# Mutating a helical minibinder against a Caenispirillum NUDIX hydrolase

The starting design was a 63-residue helical minibinder that lay with its first two helices against a NUDIX hydrolase from Caenispirillum. All structures and binding outcomes described here were computed, not measured.

Target sequence: MAKKKTGKDRQCAAIPYVVRDGEVQVMLLTSRGTGRWIIPKGWVKKKHTPAEMAALEAFEEGGVVGDVTPRPIGLYDYNKILNSGAIKPLTVDVYGLRVRFECLDWPERHERKRVWVTPEEAALMVAEPELADLFRRFCKIERKARAAYQGAFVPSPAAGKMRVSPATA

Starting binder: MSSDKQFLKILELILKRMEKSMSPESIKSFIESFKKYGSKNERLKAILSRLNKIYKLIEMKKE

Computed backbone of the complex, before any changes:
């Protein structure tokens, strides 16, 4: 059933996020061509890991800097419509990026709008079904990623306290 | 340890981008953002020092 999406035409992307007052917010950008709501993304480069490229794209496109997950948290497909009218399917590997700080200026600041919304709002704003689904599951995924954190606090089944974590380890 | 190591590597990639193509205004803005963050994290003081050196070099090229 699933056609082989063998690793040709692949991109990497980041979902930048913050946790404020116990609530998760994620960042979306407008695409440069169509103005649709997307996440920061770009092509995988030979000299960098996909996670590193996703983090760099988040800075270049959206002016955010933070900690990127070592592995993808999900993926989605989308169709790029070429100038010829031909359709090119692409697969995007998605990483979580916990924002440490936001820049006042960045390379694409004047080319894209940037918004912070809840994951549920983001799911309604993006066009790709798998990306919307990833946003709907995002809070669960983020909690699991933080549970792998080594440090002074690890969430437990006994509903440990929800505290700001300094970083994933 | 390992999360700070990855974060520092990402900062190095950003520093290279800044040296090549960002305006002095953008670099100054990044430094101000980073100073607020870096003053809360002693491990990042070396990165801040390097950021200031990059800024000074670009300022000197302006005439």
């Amino acid at each position: 059933m699933a056609k082989k999406k063998t690793g040709k035409d692949r991109q990497c992307a980041a979902i930048p996020y913050v946790v404020r007052d116990g609530e998760v917010q994620v960042m979306l950008l407008t695409s440069r061509g169509t103005g649709r709501w997307i996440i920061p993304k770009g092509w995988v480069k030979k000299k960098h890991t996909p996670a590193e490229m996703a983090a760099l794209e988040a800075f270049e496109e959206g002016g955010v800097v933070g900690d990127v997950t070592p592995r993808p948290i999900g993926l989605y497909d989308y169709n790029k419509i070429l100038n010829s009218g031909a359709i090119k399917p692409l697969t995007v590997d998605v990483y979580g990026l916990r924002v440490r700080f936001e820049c006042l200026d960045w390379p694409e600041r004047h080319e894209r709008k940037r918004v912070w919304v809840t994951p549920e709002e983001a799911a309604l704003m993006v066009a790709e079904p798998e990306l919307a689904d990833l946003f709907r599951r995002f809070c669960k995924i983020e909690r699991k990623a933080r549970a792998a954190y080594q440090g002074a606090f690890v969430p437990s089944p006994a509903a440990g306290k929800m505290r700001v974590s300094p970083a994933t380890a | 340890m390992s999360s700070d190591k990855q974060f520092l590597k990402i900062l190095e990639l950003i520093l290279k981008r800044m040296e090549k193509s960002m305006s002095p205004e953008s670099i100054k803005s990044f430094i101000e953002s980073f100073k607020k963050y870096g003053s809360k994290n002693e491990r990042l003081k070396a990165i801040l020092s390097r950021l200031n050196k990059i800024y000074k070099l670009i300022e000197m090229k302006k005439e």

On binder helix 1, Phe7, Ile10, Leu13 and Ile14 covered a largely nonpolar target surface including Ala55, Leu56, Phe59 and Val65. Binder Asp4, Lys9 and Arg17 formed salt bridges with target Arg100, Glu52 and Glu60, respectively. Helix 2 rested Phe30, Ser33, Phe34 and Tyr37 on target Phe101. All mutations below were in the binder.

## Round 1

The mutations p.Ser3Ala/p.Phe7Gln/p.Leu11Ile yielded a binder predicted to grip less firmly than the starting design. Gln7 hydrogen-bonded to the backbone of target Gly66 but gave up the phenylalanine's contacts with Val65 and Arg100. The binder shifted, bringing Ala3 to target Tyr149 and Ile11 to Phe153. These new contacts apparently did not offset the losses, which included the Asp4 salt bridge.

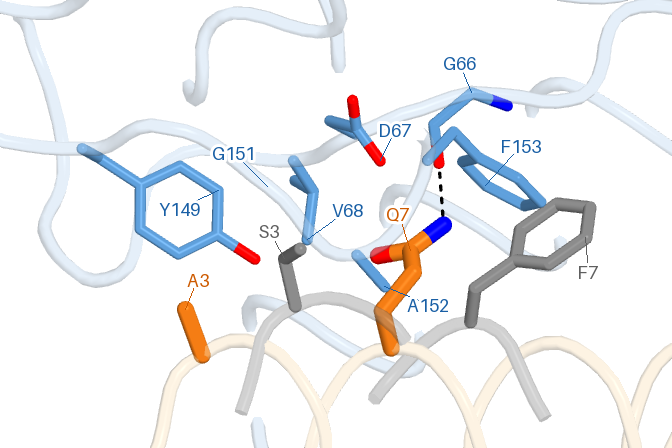
Close-up of p.Phe7Gln/p.Ser3Ala near target Gly66, Tyr149 and Phe153, with old side chains gray, new ones orange and target residues blue. In every panel, a dashed line is a polar contact in that particular model; the text goes by what most predictions agree on, which may be fewer bonds.

## Round 2

Modeling flagged p.Ser3Asn/p.Ile14Lys/p.Arg17Tyr as probably far looser than the starting design. The variant could not be placed reliably. Plausibly, Lys14 put a charge where isoleucine had met target Phe59 and Val65, while Tyr17 could not replace the salt bridge to Glu60.

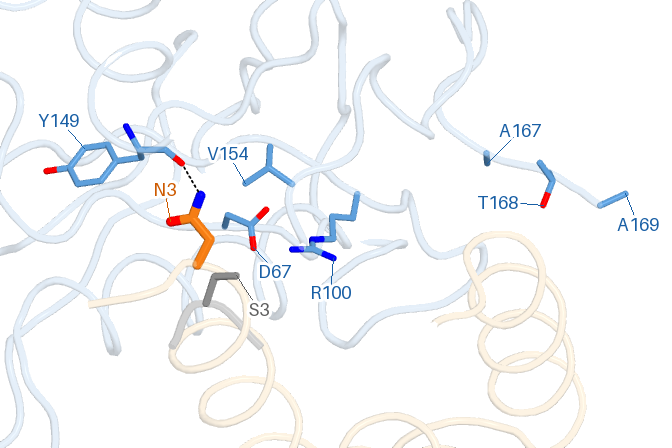
Position of p.Ser3Asn, with target Asp67, Arg100 and Tyr149.

## Round 3

As a result of p.Ser2Tyr, predicted affinity was neither gained nor lost. The serine had made no lasting contact. Tyrosine reached target Asp67 and Pro70 as the binder shifted, without evident benefit.

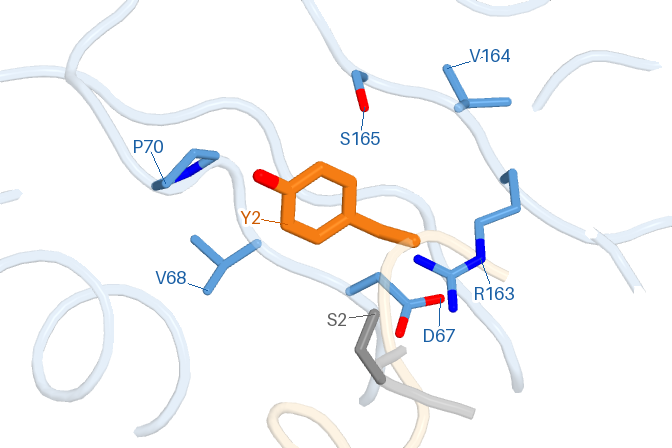
Mutation p.Ser2Tyr near target Asp67 and Pro70, with the old binder overlaid on the new pose.

## Round 4

Modeling suggested that, upon p.Met1Gln/p.Ser33Ala/p.Tyr37Val, the binder gained affinity. Ala33 kept the serine's contact with target Phe101 and added Cys103. Val37 stayed against target Arg100 and Phe101, although the tyrosine's hydrogen bond disappeared. Binder Ser29 gained a hydrogen bond to the target Leu104 backbone, while position 1 remained uninvolved. Small nonpolar side chains may have seated helix 2 better, but no mutation was tested alone. All three were carried forward.

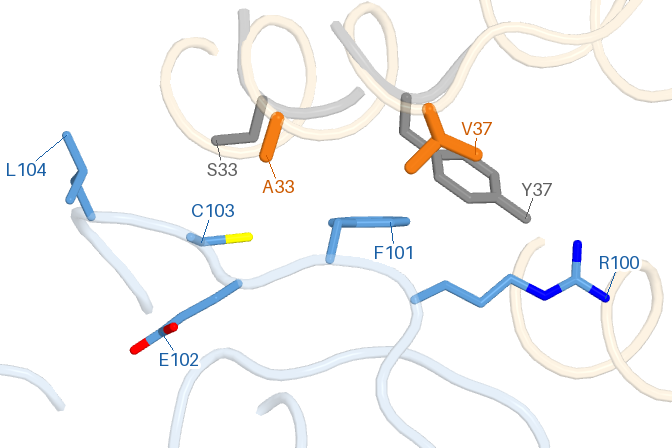
Mutations p.Ser33Ala/p.Tyr37Val beside target Arg100, Phe101 and Cys103.

## Round 5

Predicted affinity after p.Phe7Leu/p.Ile14Ala/p.Arg17Met stood far below that of the best design so far. The smaller Leu7 and Ala14 both lost target Val65, and Met17 touched Glu60 without the arginine's charge pairing. Binder Leu11 and Met18 picked up nonpolar contacts, evidently too little to compensate.

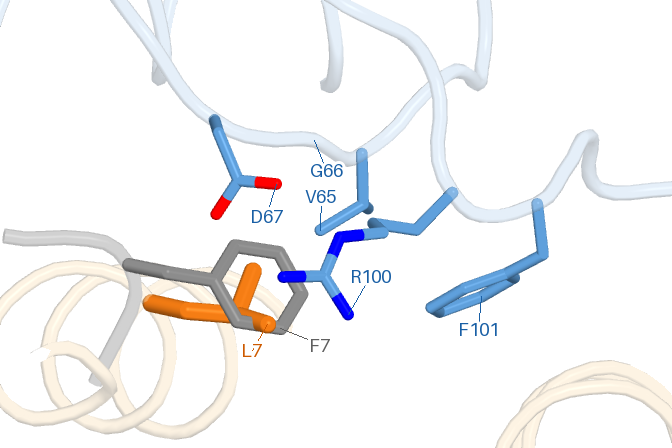
Mutation p.Phe7Leu with target Val65, Gly66 and Arg100.

## Round 6

The mutation p.Glu42Arg yielded a binder expected to grip about as firmly as the best design so far. Neither side chain engaged the target from this helix 3 position, which probably explained why the charge reversal was tolerated.

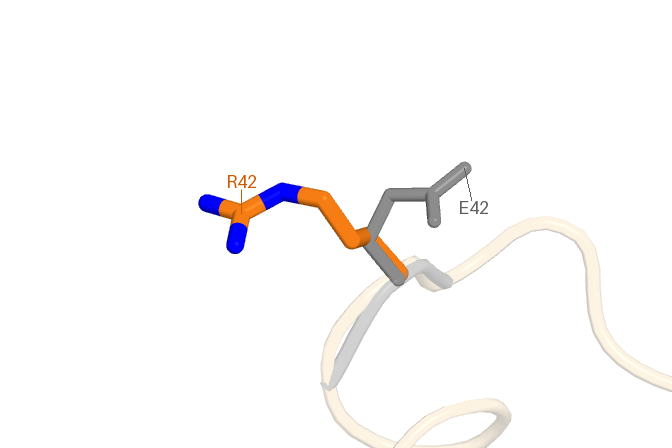
Mutation p.Glu42Arg, with the old binder overlaid on the new pose and no target residue nearby.

## Round 7

Modeling flagged p.Asp4Phe/p.Ile10Asn/p.Ser23Glu/p.Lys40Met as probably looser than the best design so far. Phe4 forfeited the salt bridge to target Arg100. Polar Asn10 only grazed the target where isoleucine had rested on Glu52 and Ala55. These seemed likelier causes than loop positions 23 and 40, which had little or no contact.

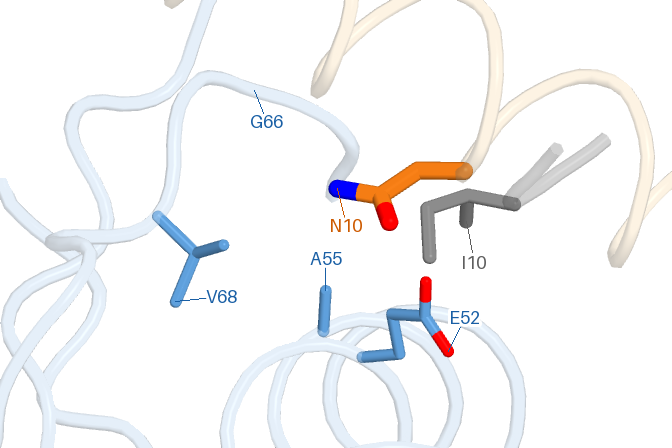
Mutation p.Ile10Asn near target Glu52, Ala55 and Val68.

## Round 8

As a result of p.Phe7Leu/p.Ile14Lys/p.Phe30Leu, much predicted affinity was lost. No dependable binding position emerged. Lysine again faced nonpolar target residues, and two rings were removed, including Phe30, which had spanned target Phe59, Phe101 and Cys103. Any of these changes could have contributed.

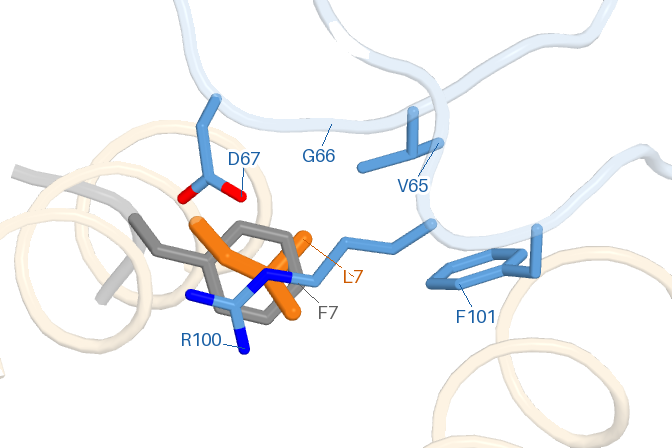
Mutation p.Phe7Leu overlaid on the earlier design's pose, near target Val65, Arg100 and Phe101.

## Round 9

Modeling suggested that, upon p.Leu11Asp, the binder lost much of its affinity. Its placement became uncertain, although Leu11 had only brushed target Val65. So light a contact did not explain the result. Perhaps the leucine supported the binder's own core, or a carboxylate was costly to bury beside the interface.

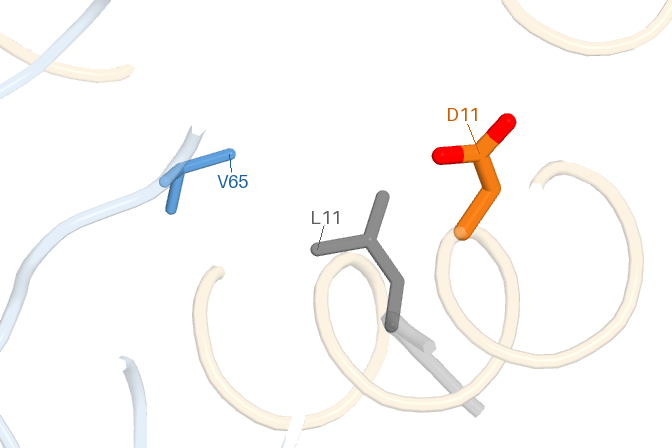
Mutation p.Leu11Asp beside target Val65.

## Round 10

Predicted affinity after p.Phe7Met/p.Leu13Tyr/p.Phe34Asn stood far below that of the best design so far. The model found no reliable arrangement. Rings facing target Val65 and Phe101 had been removed, and tyrosine may have crowded the leucine's place against His48 and Glu52. Their effects could not be separated.

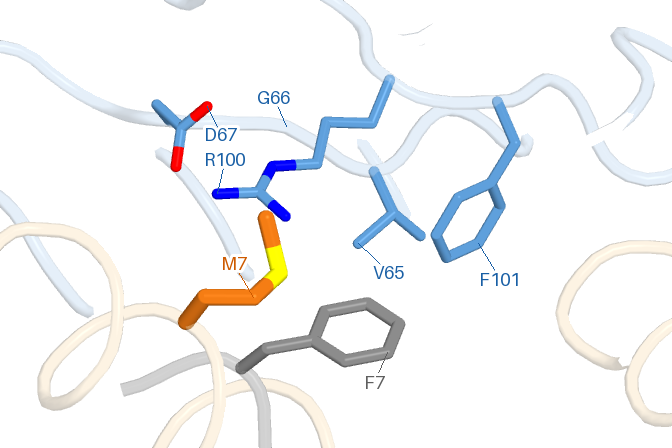
Mutation p.Phe7Met with target Val65, Arg100 and Phe101.

## Round 11

The mutations p.Ile10Val/p.Lys40Gln/p.Asn41Val/p.Glu42Arg yielded a binder predicted to grip less firmly than the best design so far. Valine, one carbon smaller, kept target Ala55 but lost Glu52. The other positions stayed off the target, and Arg42 alone had been neutral. Poorer filling at position 10 was thus plausible, though the loop mutations could have affected the fold.

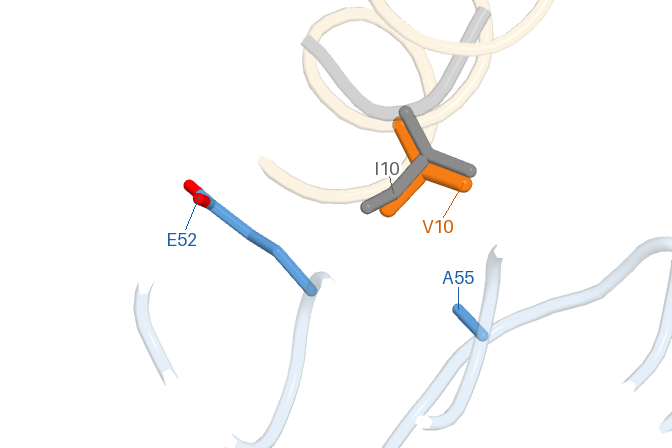
Mutation p.Ile10Val facing target Glu52 and Ala55.

## Round 12

Modeling flagged p.Ser26Val as probably tighter than the best design so far. On helix 2, serine had touched only target Asp105, whereas valine also reached Trp106 and Pro107. Its methyl groups likely suited the nonpolar rings of this loop better than a hydroxyl. The mutation was retained, even though binder Arg17 now lay near the like-charged target Lys45.

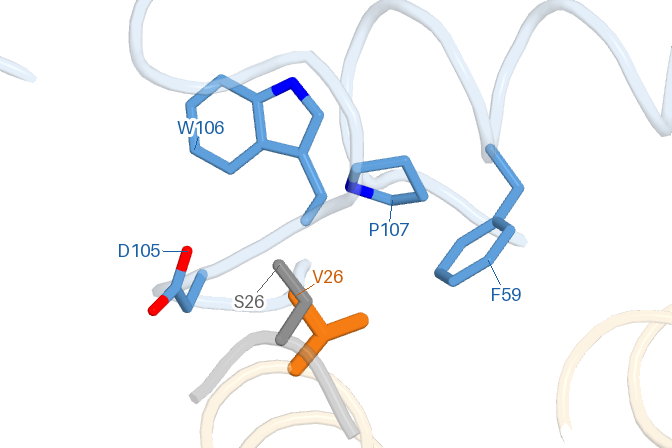
Mutation p.Ser26Val with target Phe59, Asp105, Trp106 and Pro107.

## Round 13

As a result of p.Ser2Tyr/p.Phe7Tyr/p.Ile14Leu/p.Arg43Glu, predicted affinity was gained. Leu14 added target Leu56 to the isoleucine's partners, Phe59 and Val65. Tyr7 kept a ring against target Arg100 and Phe101 but left Val65 and Gly66. Binder Val26 now reached target Phe59, and binder Phe30 reached Val65, while positions 2 and 43 made no stable contact. The nonpolar center may have fitted better, though no single mutation could be credited. All four were kept.

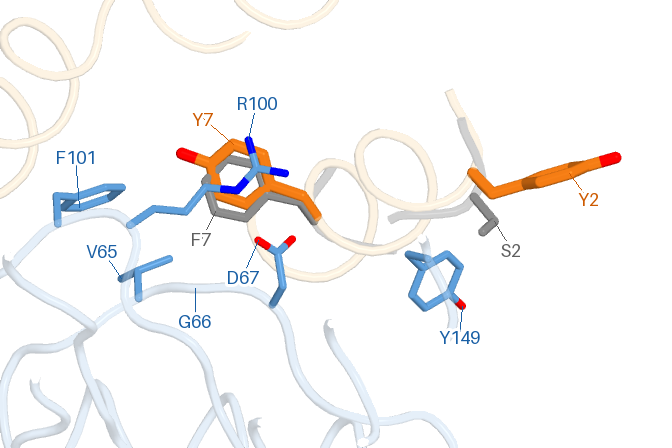
Mutations p.Phe7Tyr/p.Ser2Tyr with target Val65, Arg100, Phe101 and Tyr149.

## Round 14

Modeling suggested that, upon p.Ile31Val/p.Lys45Ile/p.Ile47Val, the binder lost affinity. None of these positions, on helices 2 and 3, engaged the target before or after, so contacts offered no explanation. Packing within the binder may have suffered.

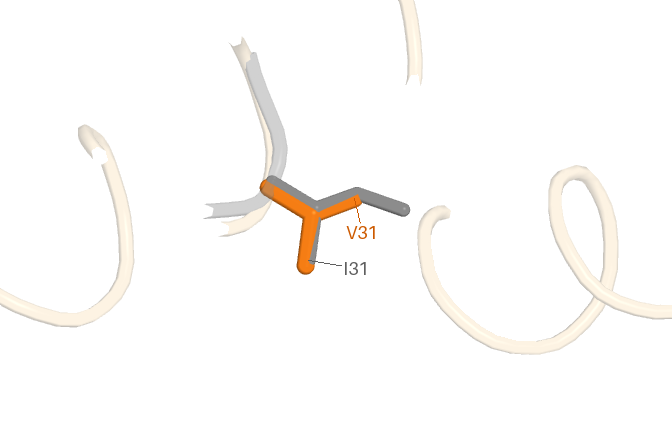
Mutation p.Ile31Val, with no target residue nearby.

## Round 15

Predicted affinity after p.Ser3Asn/p.Asp4Pro/p.Arg17Tyr/p.Phe34Val stood far below that of the best design so far. The salt bridges to target Arg100 and Glu60 both vanished, and a hydrogen bond from Tyr17 to target His48 apparently could not replace them. Asn3 made no lasting contact, and Val34 met target Phe101 with a smaller side chain. Proline may also have disturbed helix 1.

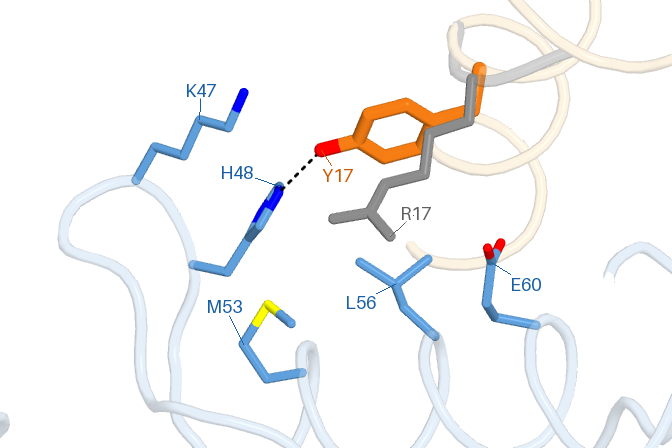
Mutation p.Arg17Tyr near target His48, Leu56 and Glu60.

## Round 16

The mutation p.Glu25Ser yielded a binder expected to grip about as firmly as the best design so far. On helix 2, glutamate had skimmed target Asp105, and serine hydrogen-bonded to it. A bond at the interface rim competes with water, which may explain the lack of benefit. The mutation was not kept.

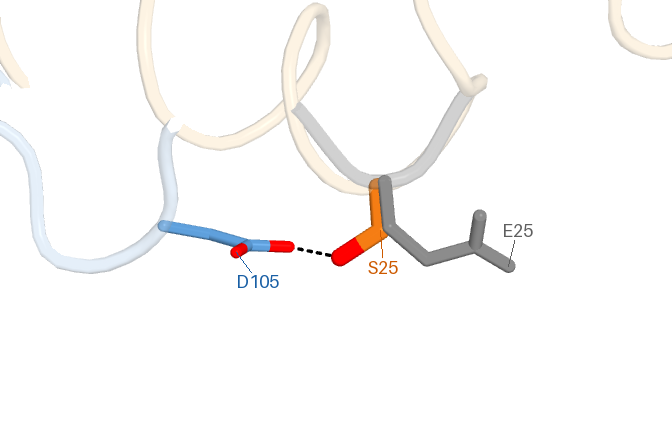
Mutation p.Glu25Ser beside target Asp105.

## Round 17

Modeling flagged p.Ser23Asp as probably indistinguishable from the best design so far. Neither loop residue engaged the target. Binder Val26 lost contact with target Phe59 at no evident cost, and Ser23 was retained.

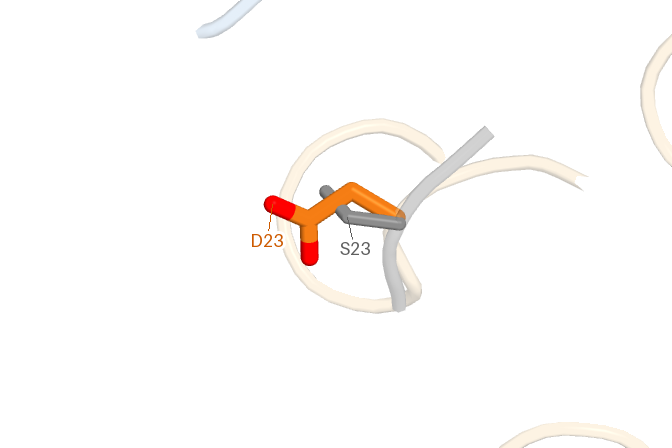
Mutation p.Ser23Asp, with no target residue nearby.

## What the predictions favored

The best design overall came from round 13 and carried p.Met1Gln/p.Ser2Tyr/p.Phe7Tyr/p.Ile14Leu/p.Ser26Val/p.Ser33Ala/p.Tyr37Val/p.Arg43Glu. It was predicted to bind far better than the starting design, with a confidently modeled interface.

Final binder: QYSDKQYLKILELLLKRMEKSMSPEVIKSFIEAFKKVGSKNEELKAILSRLNKIYKLIEMKKE

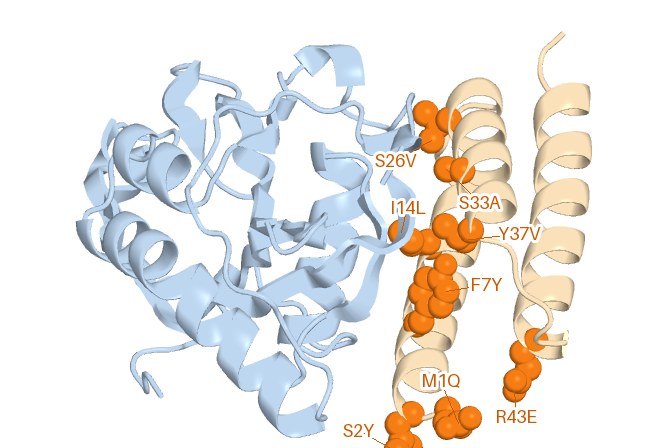
The final complex, with the target pale blue, the binder pale orange and side chains differing from the start as orange spheres.

The predictions favored a well-filled nonpolar center over target Leu56, Phe59, Val65 and Phe101. On the binder, this meant an aromatic residue at 7, isoleucine at 10, leucine at 13 and 14, and phenylalanine at 30 and 34. Small nonpolar residues suited the rest of helix 2: valine at 26 against the target's Asp105–Pro107 loop, with alanine at 33 and valine at 37 against Phe101. Around this center, the favored designs kept binder Asp4, Lys9 and Arg17 paired with target Arg100, Glu52 and Glu60.

The predictions argued against charge at binder positions 11 and 14, smaller or polar residues at 10, nonaromatic residues at 7, and loss of the salt bridges at 4 and 17. Apart from p.Ser26Val and p.Leu11Asp, these preferences were inferred from grouped mutations or retained contacts. Added contacts at the rim brought no predicted benefit alone, and positions away from the target were not always safe to change.